Scientist: The target is the Spo0E like sporulation regulatory protein from Xenorhabdus: MNDQQAIQPHQQRVIDEKKELDERIEKLSDFIGSATYYKLNEVDQILLDTQLSTMKLYCEILHRRFRRF

The starting minibinder is: SEEAARRKLKKELRNVRRALARLPDNAPATIVLALIEYVIVLIENFLEVDPGNEDLQRALAALRELVQALGRGENPASVRRRAVATADEVLETQ

Structure prediction before any mutation:
């Protein structure tokens, strides 16, 4: 079904940003499960854990904005 | 399906619970807040599928109260520990 209304530039930016963020989340999630991650010092592990969760929060916010288009 | 949504909730909640639990006591309130907001988002998404879930409605209310506590300047480490306890209760009941 074709889009009945043109996507505005700011809406396209949300779509593009979410797509890029999803890709980065997948890569970071894979890294956090890896042997290399567990060899990092504890502080870096904690920062990466936090980073992943905050990226997922941001992704969810973008998703909710997208649903309003 | 509700079953798939529940598995996703529990998987993601375990991940954010781990992140919260590993934070040092001096972690800034802004970081603790962001992780609590993600727990809130996860529960809100599941309640779209199971809106009558009273356990999750209570957990959501408790988490929103923790967000208000951070806004009032309560100790972030104390708020963080309470958020972890709430997440653990959700994982145990769901």
């Amino acid at each position: 079904m074709n889009d009945q209304q043109a996507i505005q530039p700011h809406q396209q930016r949300v779509i593009d940003e979410k797509k890029e963020l999803d890709e980065r989340i997948e890569k970071l999630s894979d890294f956090i499960g890896s042997a290399t991650y567990y060899k990092l010092n504890e502080v870096d592990q904690i920062l990466l854990d936090t980073q992943l969760s905050t990226m997922k929060l941001y992704c969810e916010i973008l998703h909710r904005r997208f649903r309003r288009f | 399906s509700e079953e798939a949504a529940r598995r996703k909730l529990k998987k993601e909640l375990r991940n954010v619970r781990r992140a919260l639990a590993r934070l040092p006591d001096n972690a800034p309130a802004t970081i603790v807040l962001a992780l609590i907001e993600y727990v809130i988002v996860l529960i809100e998404n599941f309640l779209e599928v199971d809106p009558g879930n009273e356990d999750l409605q209570r957990a959501l209310a408790a988490l929103r109260e923790l967000v208000q506590a951070l806004g009032r300047g309560e100790n972030p480490a104390s708020v963080r520990r309470r958020a972890v306890a709430t997440a653990d209760e959700v994982l145990e009941t769901q």

Colleague: Every structure and binding effect here is computed, not measured.

Scientist: What does E12W/R18N do to the binder?

Colleague: Its Glu12 packs against and forms a salt bridge with target Lys56, while its Arg18 pairs with target Asp49 and hydrogen-bonds to target Tyr37. The mutant ranks far worse, with no reliable bound structure. Losing the charge pairs is a likely cause, though the mutations' effects can't be separated.

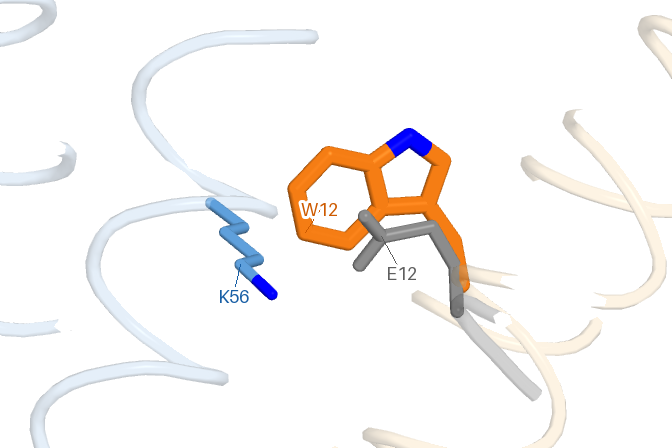
E12W beside target Lys56, with the old side chain gray, the new one orange and target residues blue. Throughout, dashed lines are the polar contacts of just the one model drawn; the description keeps to bonds found in a majority of the models.

Scientist: And I31Y, where the isoleucine only grazes target Thr50?

Colleague: It ranks about level with the start, which remains the running best. Tyrosine merely brushes target Leu47, so its bulk seems to add little.

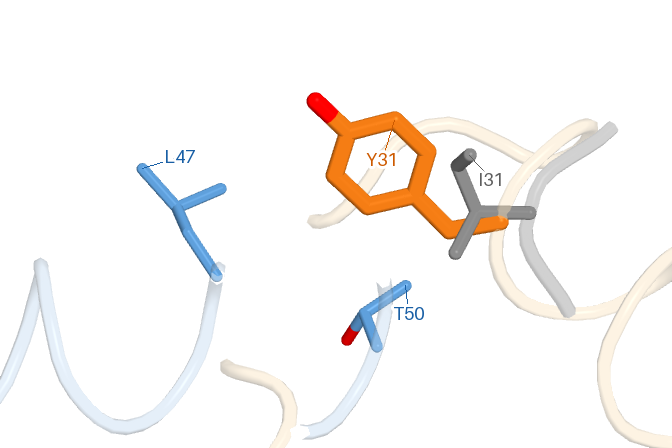
I31Y with target Leu47 and Thr50.

Scientist: What about R18T/R22G?

Colleague: Both arginines bond to target Tyr37 and Asp49, and binder Arg22 also hydrogen-bonds to target Gln45 and rests against target Ile46. The design is far inferior by the score. No convincing complex emerges, probably because neither replacement offers arginine's reach or charge.

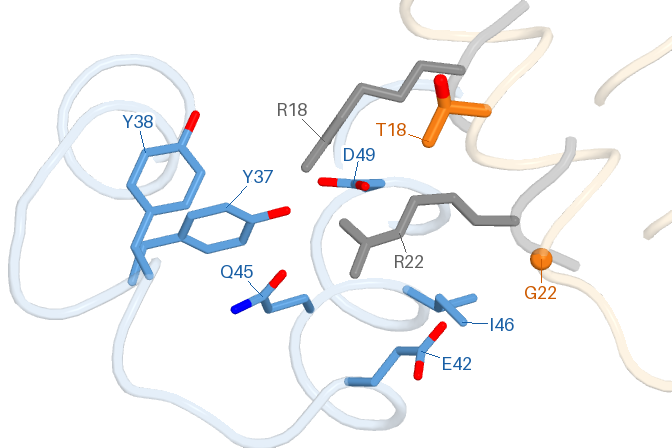
R18T/R22G with target Tyr37, Gln45, Ile46 and Asp49.

Scientist: Suppose those same arginines around target Asp49 change through R18Q/R22H.

Colleague: That ranks far worse too, and the binder's placement is uncertain. Glutamine and histidine can hydrogen-bond, so polarity alone appears insufficient here.

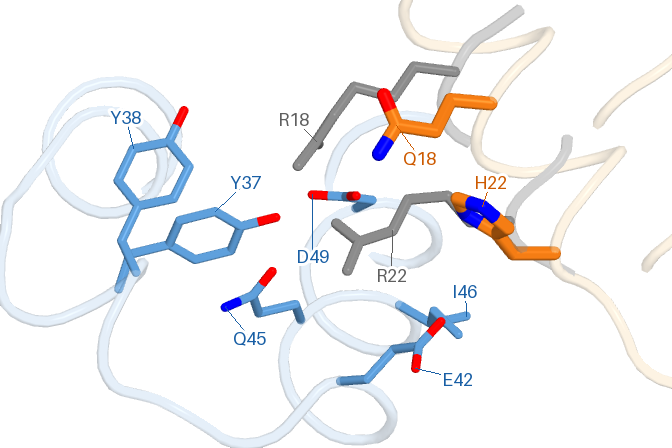
R18Q/R22H with target Tyr37, Gln45, Ile46 and Asp49.

Scientist: Binder Glu37 lies against target Leu57. How does E37D fare?

Colleague: The ranking hardly moves, and the mutation isn't kept. Aspartate still reaches that leucine, suggesting a shorter side chain is tolerated.

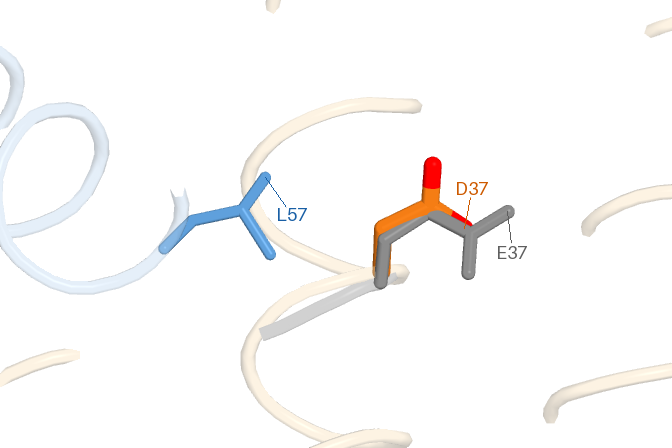
E37D with target Leu57.

Scientist: What happens with V41H?

Colleague: The valine nestles against target Glu60 and Arg64. Histidine is expected to hurt greatly, and leaves no dependable binding mode. Its ring may be too bulky for that space.

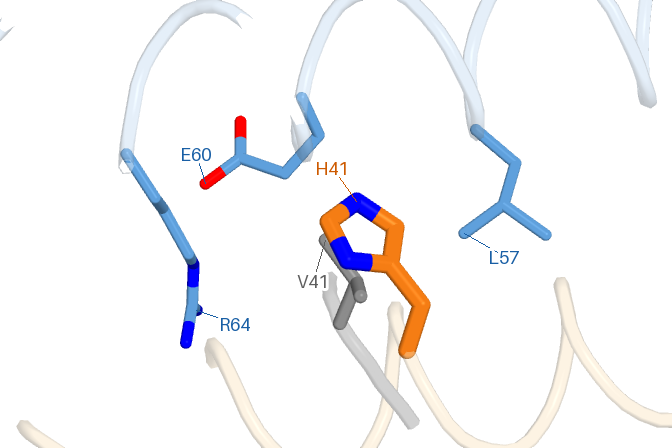
V41H with target Leu57, Glu60 and Arg64.

Scientist: How about L35N/N45R?

Colleague: Binder Leu35 skims target Thr50, Ser53 and Thr54, and binder Asn45 hydrogen-bonds to target Glu60 and Arg64. This design ranks worse. The new asparagine bonds to target Thr50 and Ser53, the arginine pairs with target Glu60, and binder Ile31 settles against target Thr50. But binder positions 41 and 45 let go of target Arg64, and binder Tyr38 leaves target Leu57, which may outweigh the gains.

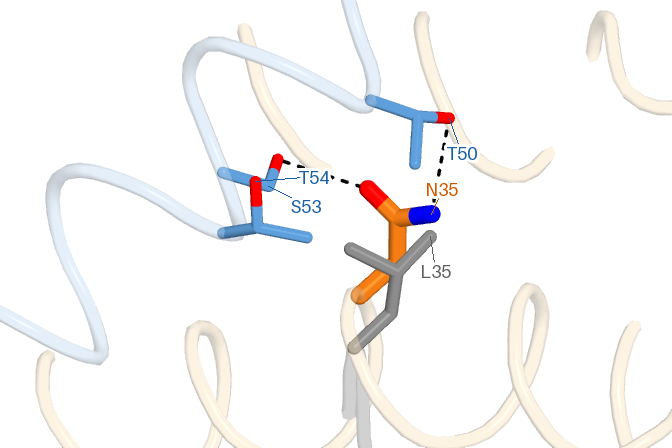
L35N with target Thr50, Ser53 and Thr54.

Scientist: What comes of A19M/A34V?

Colleague: Binder Ala19 sits against target Asp49, and binder Ala34 lightly touches target Thr54 and Leu57. By the score, the result is far inferior. It cannot be placed reliably, perhaps because at least one of these sites lacks room for a larger residue.

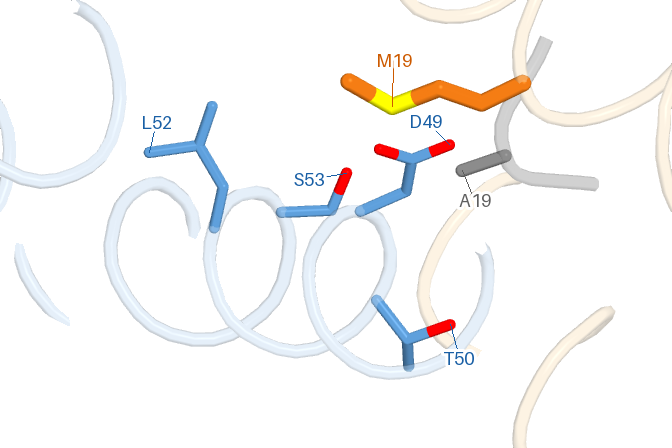
A19M with target Asp49, Thr50, Leu52 and Ser53.

Scientist: And L23V/E44P?

Colleague: Leu23, in a binder loop, grazes target Ile46 and Thr50, while binder Glu44 forms a salt bridge with target Arg64. The pair is expected to hurt badly, and no trustworthy complex appears. Proline removes the charge and may disrupt the binder's second helix, though the valine could contribute.

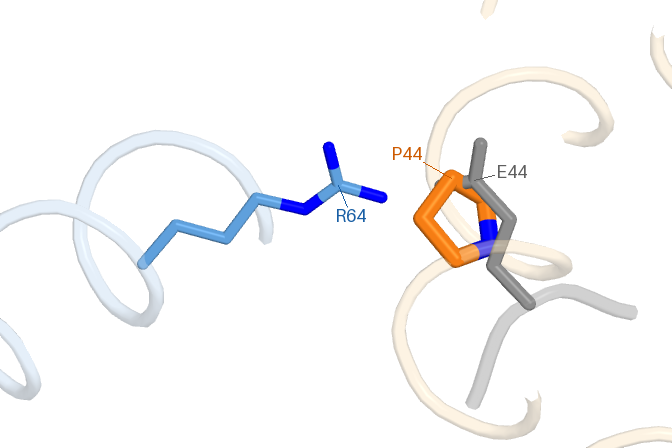
E44P with target Arg64.

Scientist: What does R22V do alone, given that arginine's contacts with target Tyr37, Gln45, Ile46 and Asp49?

Colleague: It ranks far worse, with no clear bound arrangement. This isolates binder Arg22 as important, presumably because a short hydrocarbon cannot maintain its polar network.

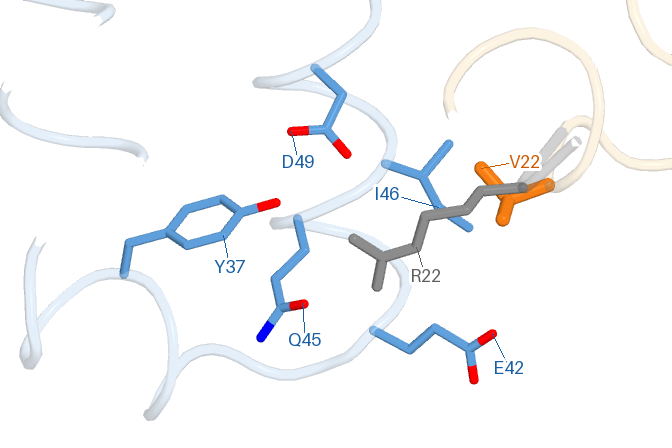
R22V with target Tyr37, Glu42, Gln45, Ile46 and Asp49.

Scientist: How does L35N/Y38L compare?

Colleague: Binder Leu35 has only its light contacts around target Ser53, whereas binder Tyr38 lies against target Lys56 and Leu57. The design is inferior by the score. Asparagine bonds to target Ser53, the new leucine meets target Ser53 and Lys56, and binder Ile31 packs against target Thr50. The cost may come from losing the tyrosine's contact with target Leu57 and binder Arg18's bond to target Tyr37.

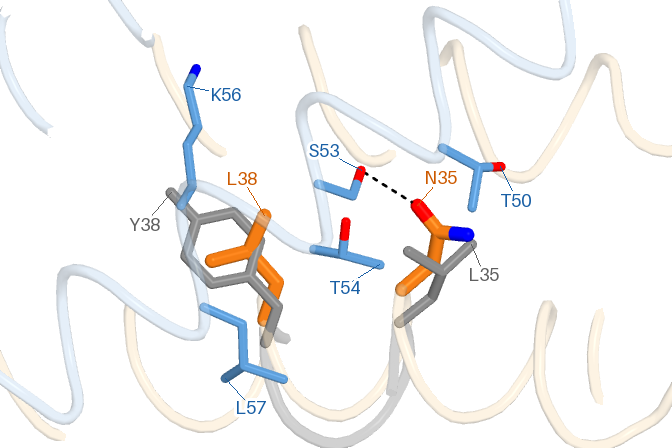
L35N/Y38L with target Thr50, Ser53, Lys56 and Leu57.

Scientist: V41T/N45S changes binder residues that both contact target Glu60 and Arg64. What follows?

Colleague: It ranks worse than the start, still the running best. Threonine keeps the packing and adds a backbone hydrogen bond with target Arg64, but serine scarcely reaches either partner. The loss of asparagine's hydrogen bonds is a plausible explanation.

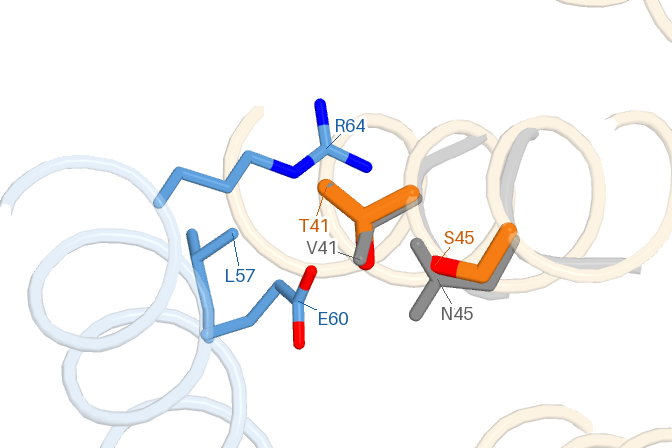
V41T/N45S with target Leu57, Glu60 and Arg64.

Scientist: What about N15F/L23Q?

Colleague: Binder Asn15 only brushes target Ser53 and Lys56, as binder Leu23 does target Ile46 and Thr50. This design ranks better and becomes the running best. Phenylalanine packs against target Ile32, Asp49 and Leu52, and glutamine hydrogen-bonds to target Thr50. Binder Ile31 also settles onto that threonine, although binder Arg22 loses its bond to target Tyr37. Burial of nonpolar surface and the new hydrogen bond could each contribute.

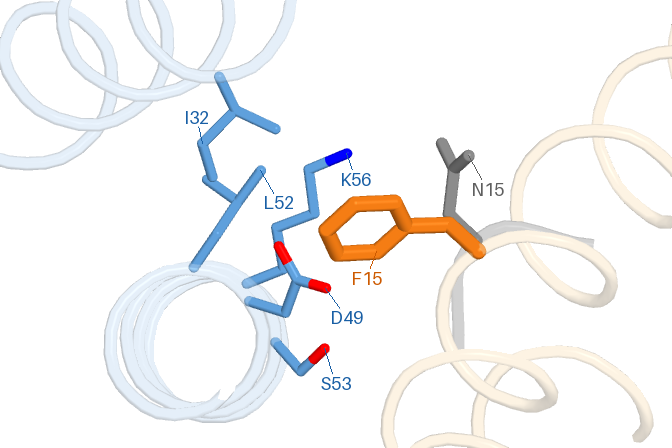
N15F with target Ile32, Asp49 and Leu52.

Scientist: On that background, what does Y38R do?

Colleague: The tyrosine now rests against target Ser53, Lys56 and Leu57. Arginine is superior by the score and is carried forward. It packs against target Lys56 but brings positive charges close together, so the contacts don't explain the gain.

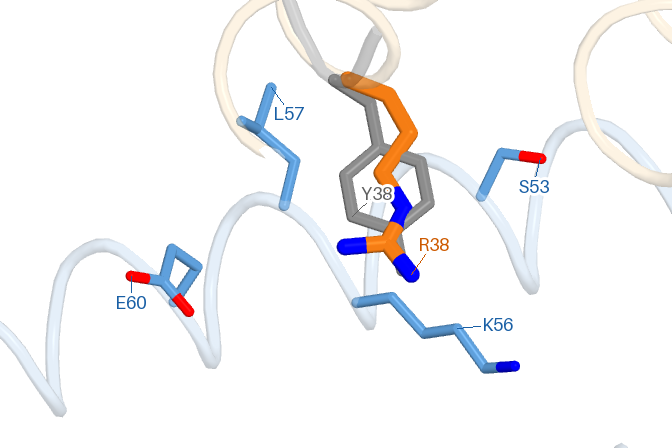
Y38R with target Ser53, Lys56, Leu57 and Glu60.

Scientist: And L33S/E37Q?

Colleague: Binder Leu33 has no persistent target contact, and binder Glu37 leans on target Leu57. The pair is expected to help, and joins the running best. Serine likewise has no steady partner, glutamine keeps the leucine contact, and binder Leu35 now packs against target Thr50. A neutral amide may suit a nonpolar neighbour better, but neither mutation can be credited alone.

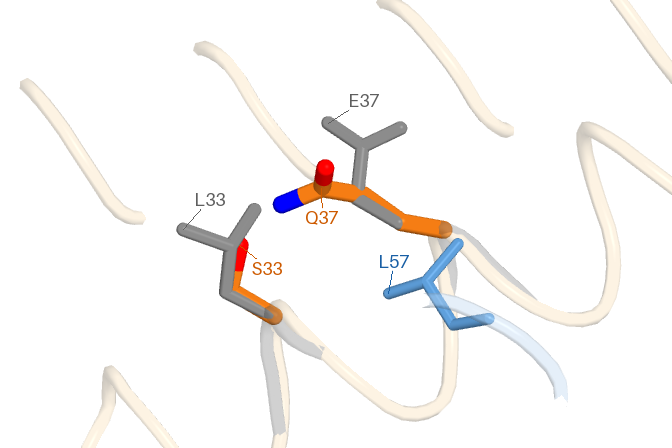
L33S/E37Q with target Leu57.

Scientist: How does R18F/R38K fare?

Colleague: Binder Arg18 pairs with target Asp49, and binder Arg38 lies against target Lys56. The design ranks far worse than the running best. Phenylalanine finds no lasting contact, lysine shifts to target Leu57, and binder Leu35 loses its packing with target Thr50. The missing salt bridge is a likely factor, although binder Arg18 is never mutated alone.

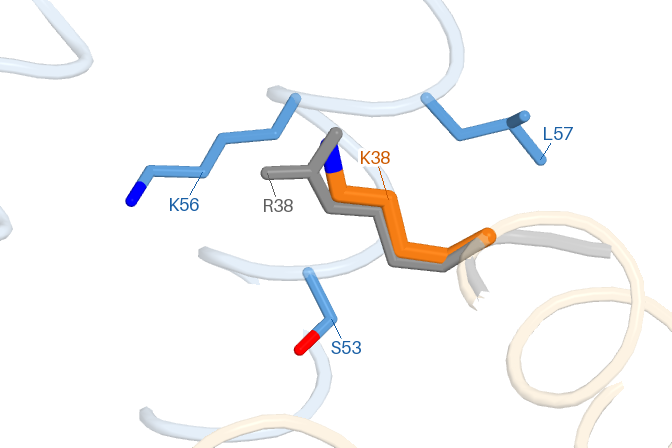
R38K with target Ser53, Lys56 and Leu57.

Scientist: What of L35K/R38A, where the leucine meets target Thr50 and the arginine target Lys56?

Colleague: It is expected to hurt greatly. Lysine keeps the packing with target Thr50 and hydrogen-bonds to its backbone and to target Ser53, which binder Phe15 now touches too. However, alanine only grazes target Leu57, and binder Gln37 loses its hold on that leucine. Thinner packing there may outweigh the added bonds.

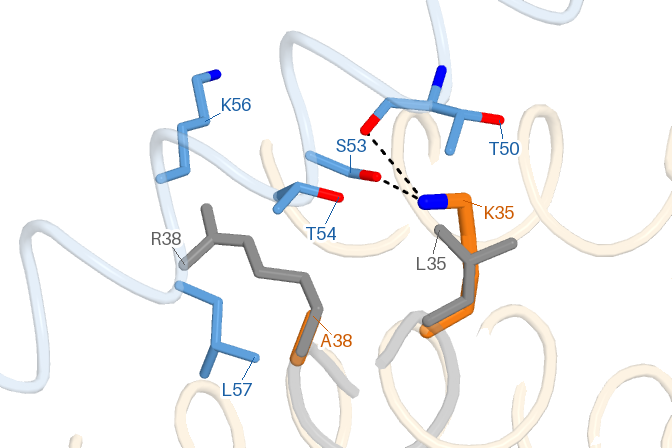
L35K/R38A with target Thr50, Ser53, Lys56 and Leu57.

Scientist: And V41E?

Colleague: In the running best, the valine fits against target Leu57, Glu60 and Arg64. Glutamate ranks worse. It keeps the leucine and glutamate contacts but loses target Arg64, while binder Leu35 slips off target Thr50. Repulsion from target Glu60, or simply the longer side chain, may be responsible.

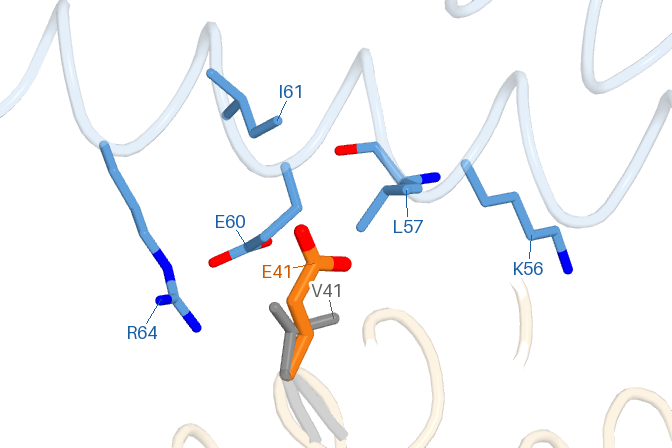
V41E with target Leu57, Glu60 and Arg64.

Scientist: Which design is best overall?

Colleague: The one carrying N15F/L23Q/L33S/E37Q/Y38R, which ranks far better than the start and has a confidently predicted interface: SEEAARRKLKKELRFVRRALARQPDNAPATIVSALIQRVIVLIENFLEVDPGNEDLQRALAALRELVQALGRGENPASVRRRAVATADEVLETQ

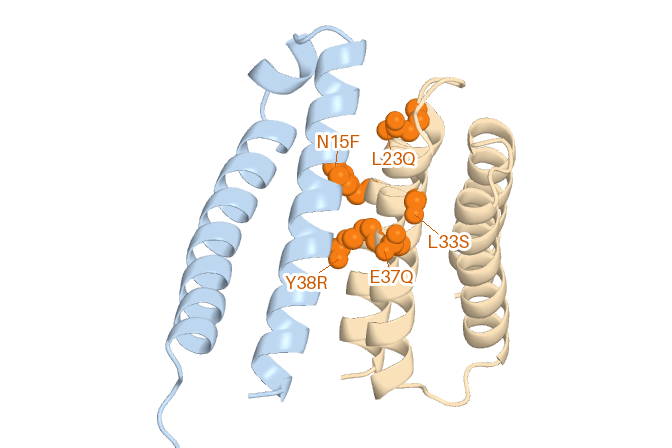
The whole final complex, with the target pale blue, the binder pale orange and side chains that differ from the start as orange spheres.

Scientist: So what does this target want from a binder?

Colleague: The predictions favor complementary charges around a packed centre. In the best design, binder Arg18 pairs with target Asp49, and binder Arg22 engages target Glu42, Gln45 and Ile46. Binder Glu12, Glu44 and Glu48 answer target Lys56, Arg64 and Arg67, respectively.

They also favor an aromatic residue at binder position 15 against target Ile32 and Leu52, together with a glutamine at 23 bonding to target Thr50, where binder Ile31 and Leu35 pack. Further along, the preferred binder has Gln37 against target Leu57, accompanied by Ser33, and arginine at 38 despite the like charge nearby. Its compact Val41 and hydrogen-bonding Asn45 suit target Glu60 and Arg64.

The clearest things to avoid in the binder are valine at 22 and histidine or glutamate at 41. With less certainty, because those mutations come in pairs, the predictions also disfavor replacing its Glu12, Arg18 or Asn45, enlarging Ala19 or Ala34, making 35 polar, shortening 38, or putting proline in the second helix.